# Changing a nanobody's interface with an ABM domain-containing protein

Target, an ABM domain-containing protein: MYYPLIAKWTILPGNEVKAATALTKLAQDVNEKEPGTLLYMVHVPNFDEKSLPTPPSGEVIFWEIYENQDAFFKHLNGPIFKEFVKTYGSLFLSDFSNPPQVFMITEVLTQIEGFSRKAF

Starting nanobody: QVQLQESGGGLVQAGGSLRLSCTTSGFTSIFQVKSWFRQAPGEEREFVGAIDWGSGRTYYADSVKGRFTISRDNAKNTFYLQMNSLKTEDTAVYYCAAAFYLGSGGPRAEDYWYWGQGTQVTVSS

Structure prediction before any mutation:
């Protein structure tokens, strides 16, 4: 079971509050509408803590687990993600096409071992 | 900037052949799927065929299998639709389009992110 990945986007300066609000709704919609997405966690760096190295300003980190590769492809091409990028993509570093091609660093992973407590 | 531009449309007699080209630029590698759709007047856009850019694998609608072939030229960032044994029902505006990856549910127009402007193909009897 599983198609785990980390994705990283960059919020453009001045858009932090709008982006966080939009990303919150995105994650909620994915949870409600996309049962093939098993985990979808959106993070920004905690600048009150001592990370090494210091994270880039504007960094967003997505931790995502899909039940398989097909579920990931359905998310990427699906109406929720597509509409999110059409509506809010300009808040993020992109090529500024219409819709924007948001700059996404995506690292698909092989899980060596792991567990999830009860919310399991 | 992402660009898709079709060319090669025109008038052709039934039974004839025509090759369409789609020149692409500005895509990141995650837009692996390049496809042809067509639309006759008053109808919805219809999937014609796709190529997975990474693997080179091609997929076709049943209505065109055996008659149409998709190929690519990576050096030119171009993919082609070779249309043989053309029929009057092949008359349509042909679009090239791009999406992330193909899902198991098959290609649907709403899943495509970027579209060319279209090129008219007219097949006369």
């Amino acid at each position: 079971m599983y198609y785990p990945l980390i994705a990283k986007w960059t919020i453009l300066p001045g858009n932090e509050v709008k982006a966080a609000t939009a990303l919150t709704k995105l994650a909620q919609d994915v949870n409600e509408k996309e049962p093939g997405t098993l985990l979808y966690m959106v993070h920004v760096p905690n600048f009150d803590e001592k990370s090494l190295p210091t994270p880039p300003s504007g960094e967003v980190i997505f931790w995502e687990i899909y039940e398989n590769q097909d579920a990931f492809f359905k998310h990427l091409n699906g109406p929720i993600f597509k509409e999110f990028v059409k509506t809010y993509g300009s808040l993020f570093l992109s090529d500024f096409s219409n819709p924007p091609q948001v700059f996404m660093i995506t690292e698909v992973l092989t899980q060596i071992e792991g567990f999830s407590r009860k919310a399991f | 900037q992402v660009q898709l531009q079709e060319s090669g449309g025109g008038l052709v007699q039934a039974g004839g052949s025509l090759r369409l080209s789609c020149t692409t630029s500005g895509f990141t590698s995650i837009f692996q799927v390049k496809s042809w759709f067509r639309q006759a007047p008053g109808e919805e856009r219809e999937f014609v065929g796709a190529i997975d850019w990474g693997s080179g694998r091609t997929y076709y609608a049943d209505s065109v299998k055996g008659r149409f072939t998709i190929s690519r030229d990576n050096a030119k960032n171009t993919f082609y639709l070779q249309m043989n044994s053309l029929k009057t029902e092949d008359t349509a505006v042909y679009y090239c389009a791009a999406a992330f990856y193909l899902g198991s549910g098959g290609p649907r127009a709403e899943d495509y992110w970027y579209w060319g402007q279209g090129t008219q193909v007219t097949v006369s009897s």

The site spans a helical patch, target Asp70 to Val85, and a loop around target Gln101. The binder's CDR3 loop reaches both, while CDR1 and the amino terminus meet the loop. Numbering is sequential along each chain, and changed residues always belong to the binder. All structures and binding changes are computational predictions, not observations.

## Step 1: Threonine 28 to serine, tyrosine 101 to glycine, aspartate 111 to glutamate

Thr28 packs against and hydrogen-bonds to target Gln101. Tyr101 lies against target Phe73 and Leu76, and Asp111 against target Asn77. Predicted affinity increases greatly, making this variant the baseline.

Ser28 keeps the hydrogen bonds, Glu111 still meets target Asn77, and Gly101 retains only a backbone bond to it. Binder Phe100 shifts from target Phe81 to Phe73 and Met104. Removing the tyrosine ring may let CDR3 settle better, though no change is isolated.

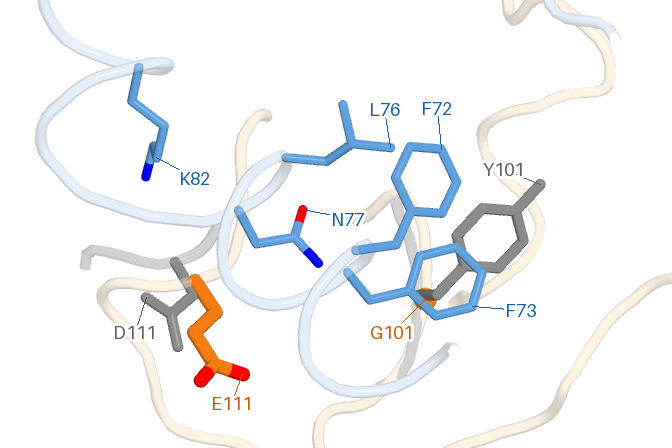
Tyrosine 101 to glycine and aspartate 111 to glutamate (old side chains gray, new orange) near target Phe73 and Asn77 (blue). Only one of the repeated predictions is pictured each time, with dashes for its possible hydrogen bonds; only those that persist from model to model count as bonds in the text.

## Step 2: Phenylalanine 100 to tyrosine, serine 104 to aspartate, tryptophan 113 to isoleucine

Phe100 contacts target Leu76 and its neighbors, and Ser104 hydrogen-bonds to target Lys74. Trp113 rests against target Phe81, Lys82, Val85 and Pro99, hydrogen-bonding to Asn77 and the Leu76 backbone. The prediction classes this variant as strongly affinity-reducing.

No reliable complex emerges. Isoleucine lacks tryptophan's broad ring and hydrogen-bond donor, a plausible cost.

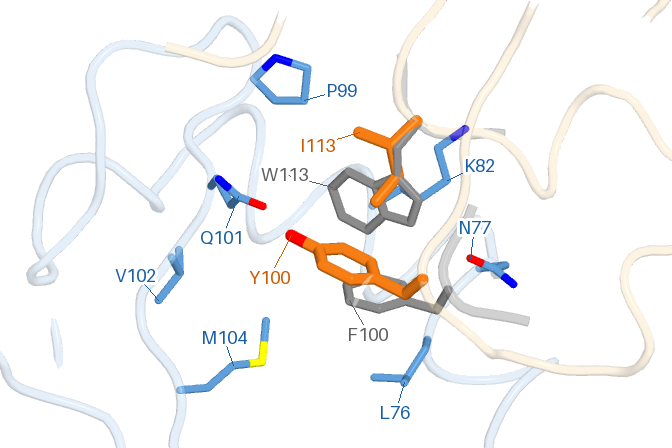
Tryptophan 113 to isoleucine and phenylalanine 100 to tyrosine, overlaid on the baseline pose near target Leu76 and Pro99.

## Step 3: Serine 104 to arginine, tryptophan 113 to tyrosine, tyrosine 114 to aspartate

Ser104 and Trp113 engage the helical patch, while Tyr114 lies against target Ser97 and Pro99, bonding to the latter's backbone. This binder is predicted to grip far worse.

Its placement is uncertain. Shrinking one ring and removing the next probably sacrifices packing around target Pro99.

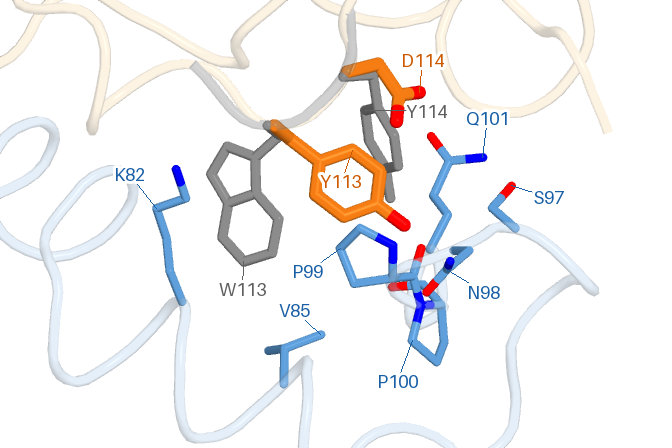
Tryptophan 113 to tyrosine and tyrosine 114 to aspartate, overlaid on the baseline pose near target Pro99.

## Step 4: Phenylalanine 31 to glycine, phenylalanine 100 to serine, tyrosine 114 to histidine

These rings touch target Gln101, Leu76 and Pro99, respectively. The computed binding outlook is strongly negative.

No dependable pose results, perhaps because so much nonpolar surface disappears at once.

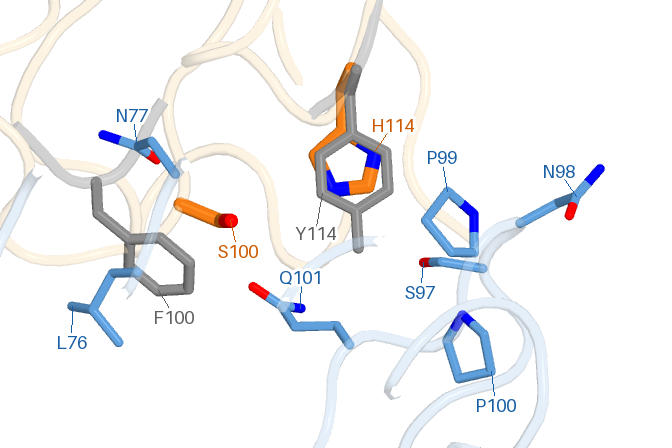
Phenylalanine 100 to serine and tyrosine 114 to histidine, overlaid on the baseline pose near target Leu76 and Pro99.

## Step 5: Phenylalanine 27 to tyrosine, phenylalanine 100 to alanine, leucine 102 to isoleucine

Phe27 and Leu102 only graze the target, whereas Phe100 presses against target Phe73, Leu76, Asn77 and Met104. Applied to the baseline, the changes strongly disfavor predicted binding.

The pose is unresolved. Losing the Phe100 ring is the likeliest cause, since the other changes are conservative and peripheral.

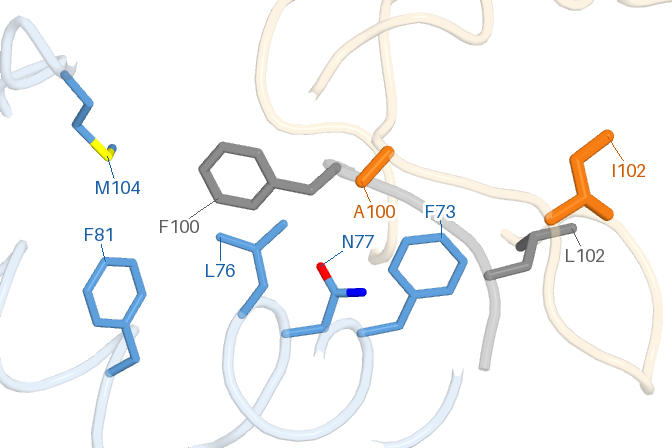
Phenylalanine 100 to alanine and leucine 102 to isoleucine near target Phe73 and Leu76.

## Step 6: Valine 33 to alanine, glycine 103 to serine, glutamate 110 to aspartate

Val33 makes no lasting contact, Gly103 skims target Asp70, and Glu110 forms a backbone bond with target Lys82. In the model, these changes seem to help binding greatly, and the variant becomes the baseline.

Ser103 now packs against target Lys74, Asp110 keeps the backbone bond, and Ala33 remains off the interface. Binder Ser104 regains a hydrogen bond to target Asp70, and binder Phe100 returns to target Phe81. CDR3 may be better seated, but the credit cannot be divided.

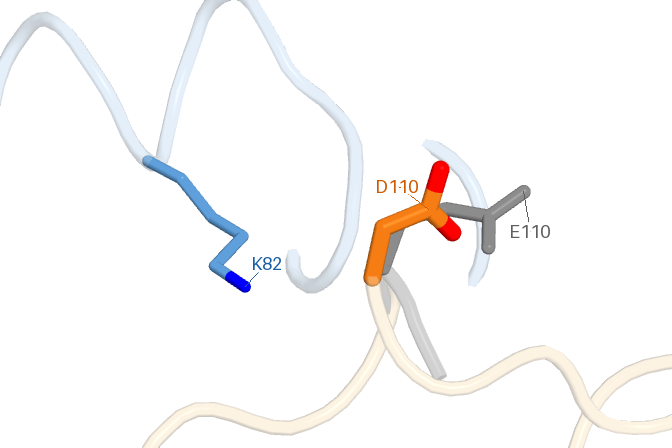
Glutamate 110 to aspartate near target Lys82.

## Step 7: Glycine 101 to tryptophan, aspartate 110 to tryptophan, tryptophan 113 to threonine

Gly101 and Asp110 make backbone bonds to target Asn77 and Lys82, and Trp113 bridges the helical patch and loop. Predicted affinity decreases sharply.

No convincing complex forms, suggesting that tryptophans at these other positions cannot substitute for Trp113.

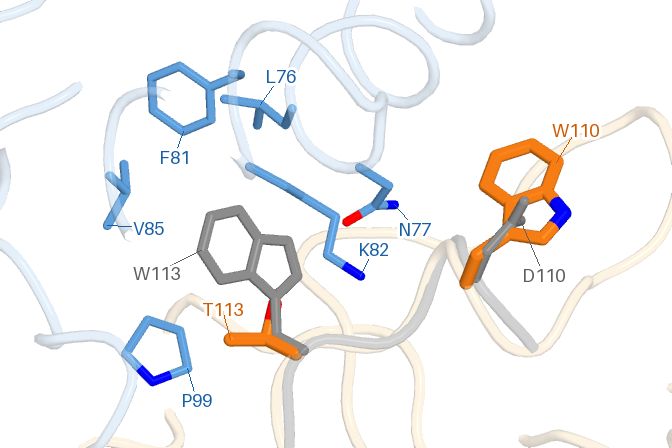
Tryptophan 113 to threonine and aspartate 110 to tryptophan, overlaid on the baseline pose near target Phe81 and Lys82.

## Step 8: Phenylalanine 27 to arginine, serine 28 to tyrosine, tyrosine 114 to tryptophan

Phe27 brushes target Gln101, Ser28 makes a backbone bond to it, and Tyr114 holds target Pro99. The computed classification is strongly affinity-reducing.

Trp114 meets target Gln101 instead, which Arg27 and Tyr28 merely graze. Binder Phe31 gains target Phe72 and Phe73, but binder positions 2, 26 and 28 lose their backbone bonds. The added bulk may dislodge this edge.

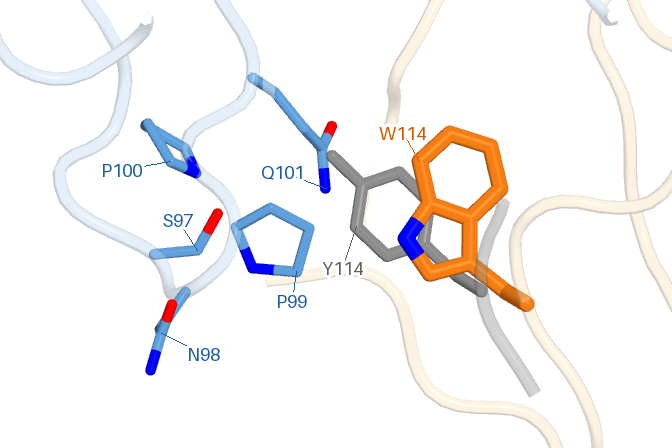
Tyrosine 114 to tryptophan near target Pro99 and Gln101.

## Step 9: Leucine 102 to asparagine, serine 103 to tyrosine, tyrosine 112 to glutamine

Leu102 skims target Phe73, Ser103 meets target Lys74, and Tyr112 makes a backbone bond to target Lys82. The modelled grip is far worse.

Without a trustworthy pose, contacts cannot explain the loss.

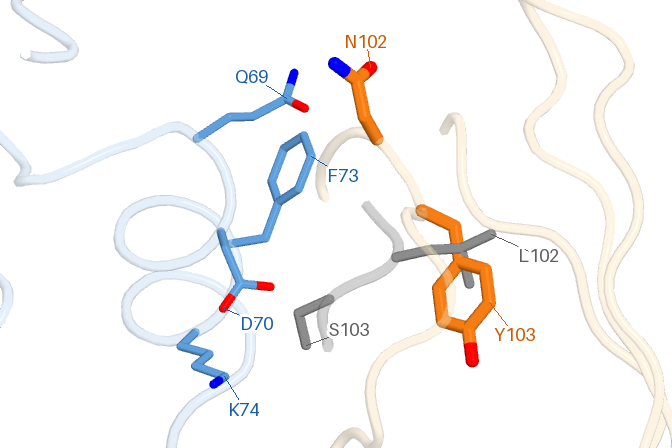
Leucine 102 to asparagine and serine 103 to tyrosine, overlaid on the baseline pose near target Phe73 and Lys74.

## Step 10: Alanine 33 to valine, glycine 101 to tyrosine, serine 103 to glycine

Ala33 has no steady partner, Gly101 bonds to target Asn77, and Ser103 touches target Lys74. The predicted outlook for these reversions is strongly negative.

Tyr101 recovers target Phe73 and Leu76, but binder positions 103 and 104 release target Lys74, which may matter more.

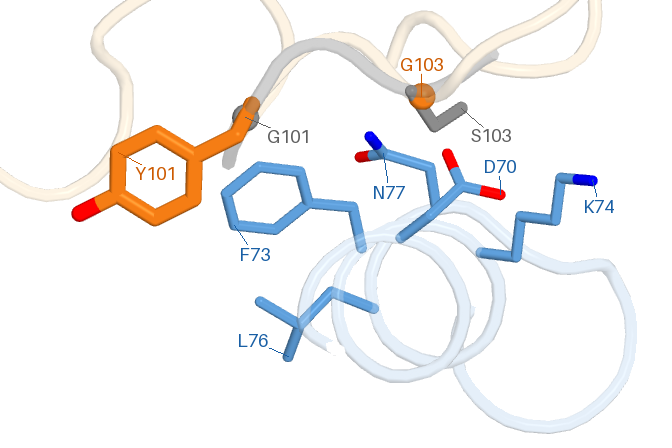
Glycine 101 to tyrosine and serine 103 to glycine near target Phe73 and Lys74.

## Step 11: Serine 28 to threonine, alanine 33 to valine, glycine 101 to tyrosine

Ser28 and Gly101 make backbone bonds to target Gln101 and Asn77, while Ala33 sits apart. Together, the changes strongly disfavor computed binding.

Thr28 and Tyr101 add contacts, yet binder Ser104 and Trp113 lose hydrogen bonds to target Lys74 and Leu76. Both this variant and the previous one restore Val33 and Tyr101, implicating either or both.

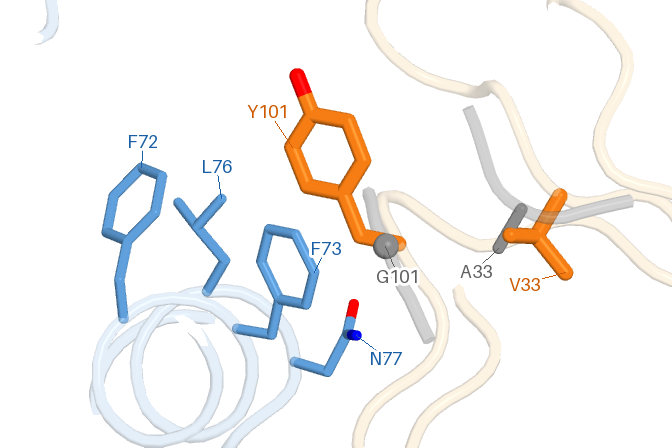
Glycine 101 to tyrosine and alanine 33 to valine, with target Phe73 and Leu76.

## Step 12: Glycine 26 to valine, phenylalanine 27 to serine, serine 103 to asparagine

Gly26 makes a backbone bond to target Gln101, Phe27 brushes it, and Ser103 meets target Lys74. The changes seem to hurt predicted binding.

Asn103 reaches target Phe73 as well as Lys74, but binder positions 26 and 28 lose their bonds to target Gln101. Glycine may permit a backbone shape that valine resists.

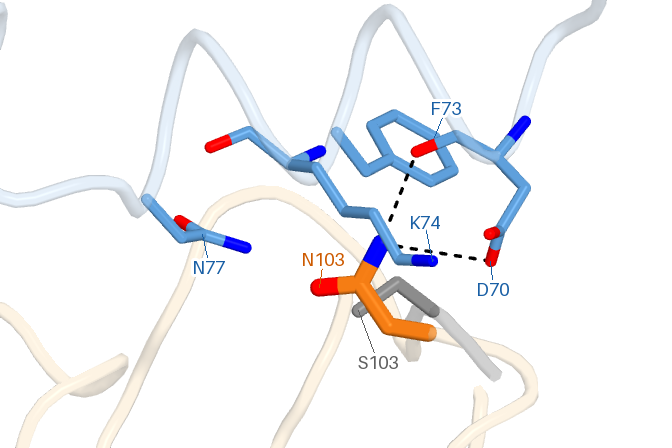
Serine 103 to asparagine near target Phe73 and Lys74.

## Step 13: Glycine 101 to tyrosine, tryptophan 113 to tyrosine, tyrosine 114 to tryptophan

Gly101 and Trp113 bond to target Asn77, and Tyr114 to target Pro99. Expected affinity falls steeply.

The binder cannot be placed reliably. Aromatic character alone may not suffice at 113 and 114, although Tyr101 confounds that reading.

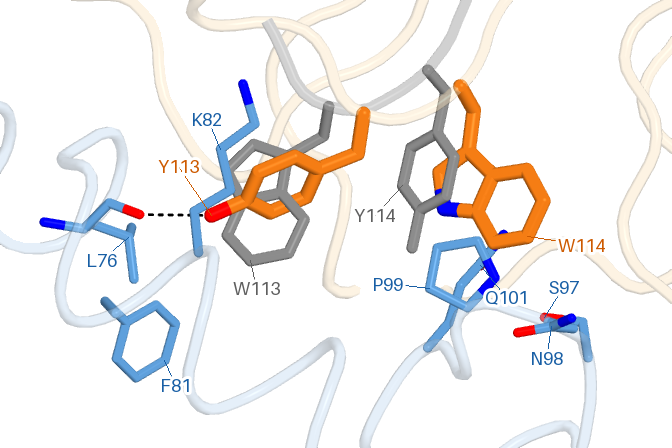
Tryptophan 113 to tyrosine and tyrosine 114 to tryptophan near target Phe81 and Pro99.

## Step 14: Phenylalanine 100 to methionine, leucine 102 to glycine, glutamate 111 to tyrosine

Phe100 contacts target Leu76, Asn77 and Phe81, Leu102 grazes target Phe73, and Glu111 meets target Asn77. The model classes the variant as affinity-reducing.

Met100 packs against target Phe73, Leu76 and Met104, and Tyr111 adds target Lys74. However, Gly102 has no steady contact, and binder Gly101 and Ser104 lose backbone bonds. Methionine may partly replace the ring while the extra glycine loosens CDR3.

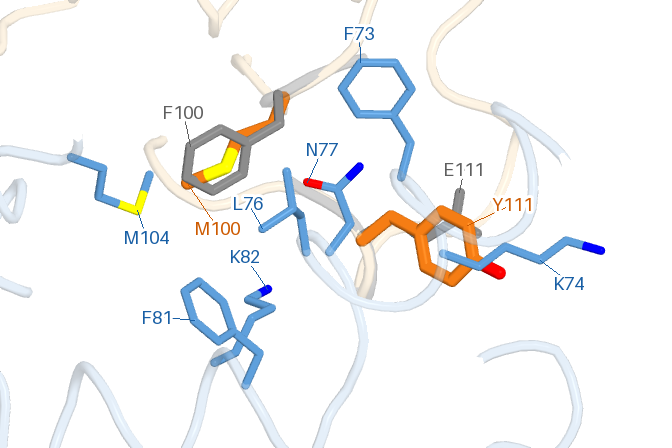
Phenylalanine 100 to methionine and glutamate 111 to tyrosine near target Leu76 and Asn77.

## Step 15: Glycine 26 to valine, aspartate 110 to glutamate, tyrosine 114 to asparagine

The old residues bond to target Gln101, Lys82 and Pro99, respectively. This binder is expected to grip far worse.

Glu110 keeps its bond, but Val26 loses contact, Asn114 only skims target Gln101, and binder Val2 and Ser28 lose backbone bonds. The hold on the target loop probably unravels.

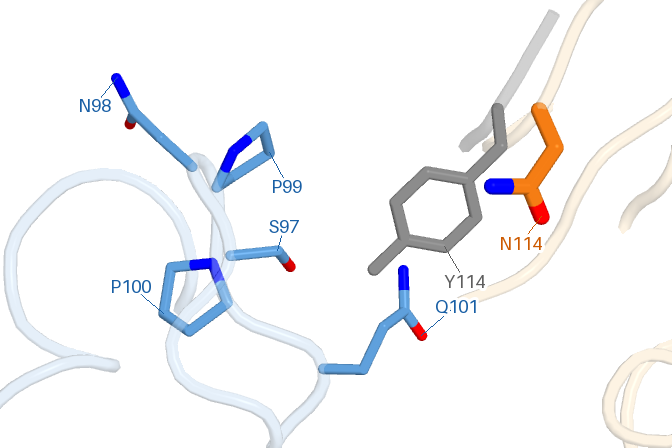
Tyrosine 114 to asparagine near target Pro99 and Gln101.

## Step 16: Glycine 26 to threonine, leucine 102 to asparagine, serine 103 to aspartate

Gly26 bonds to target Gln101, Leu102 brushes target Phe73, and Ser103 touches target Lys74. The modelled outlook is strongly negative.

No clear pose is available to explain this, though branched threonine may strain position 26 as valine seems to.

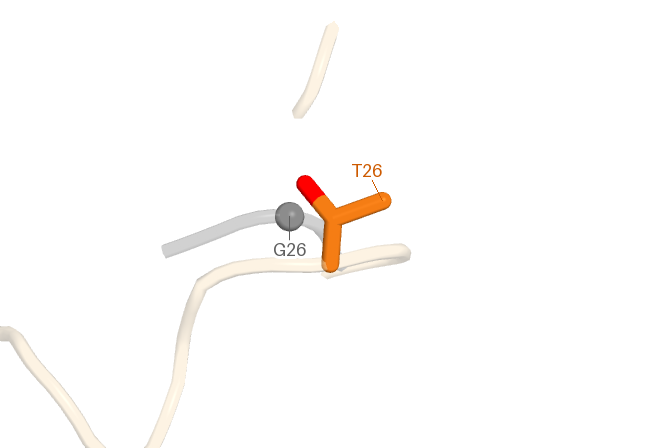
Glycine 26 to threonine, overlaid on the baseline pose.

## What this target wants

The best design carries the changes from steps 1 and 6 and is predicted to bind far better than the start.

Final nanobody: QVQLQESGGGLVQAGGSLRLSCTTSGFSSIFQAKSWFRQAPGEEREFVGAIDWGSGRTYYADSVKGRFTISRDNAKNTFYLQMNSLKTEDTAVYYCAAAFGLSSGGPRADEYWYWGQGTQVTVSS

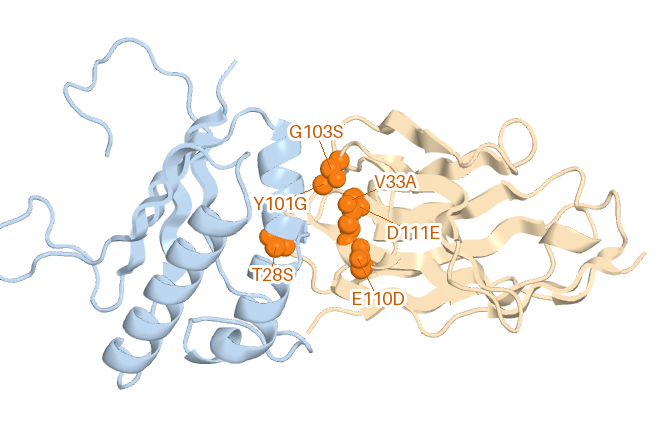
The final complex, with the target pale blue, the binder pale orange and changed side chains as orange spheres.

The predictions favor three aromatic binder residues: Phe100 against target Leu76 and Phe81, Trp113 between the helical patch and loop, and Tyr114 at target Pro99. The last two combine packing with hydrogen bonding. Every variant replacing any of the three fares worse, though always alongside other changes.

Around them, the predictions favor small binder residues: Gly26 and Ser28 at target Gln101, Gly101 at target Asn77, Ser103 and Ser104 by target Lys74 and Asp70, and Ala33 off the interface. Binder Asp110 and Tyr112 hold target Lys82 through backbone bonds, and binder Glu111 meets target Asn77, but their side-chain needs are less clear. The model argues against branching at 26, bulk at 101, and extra packing gained at the expense of existing hydrogen bonds.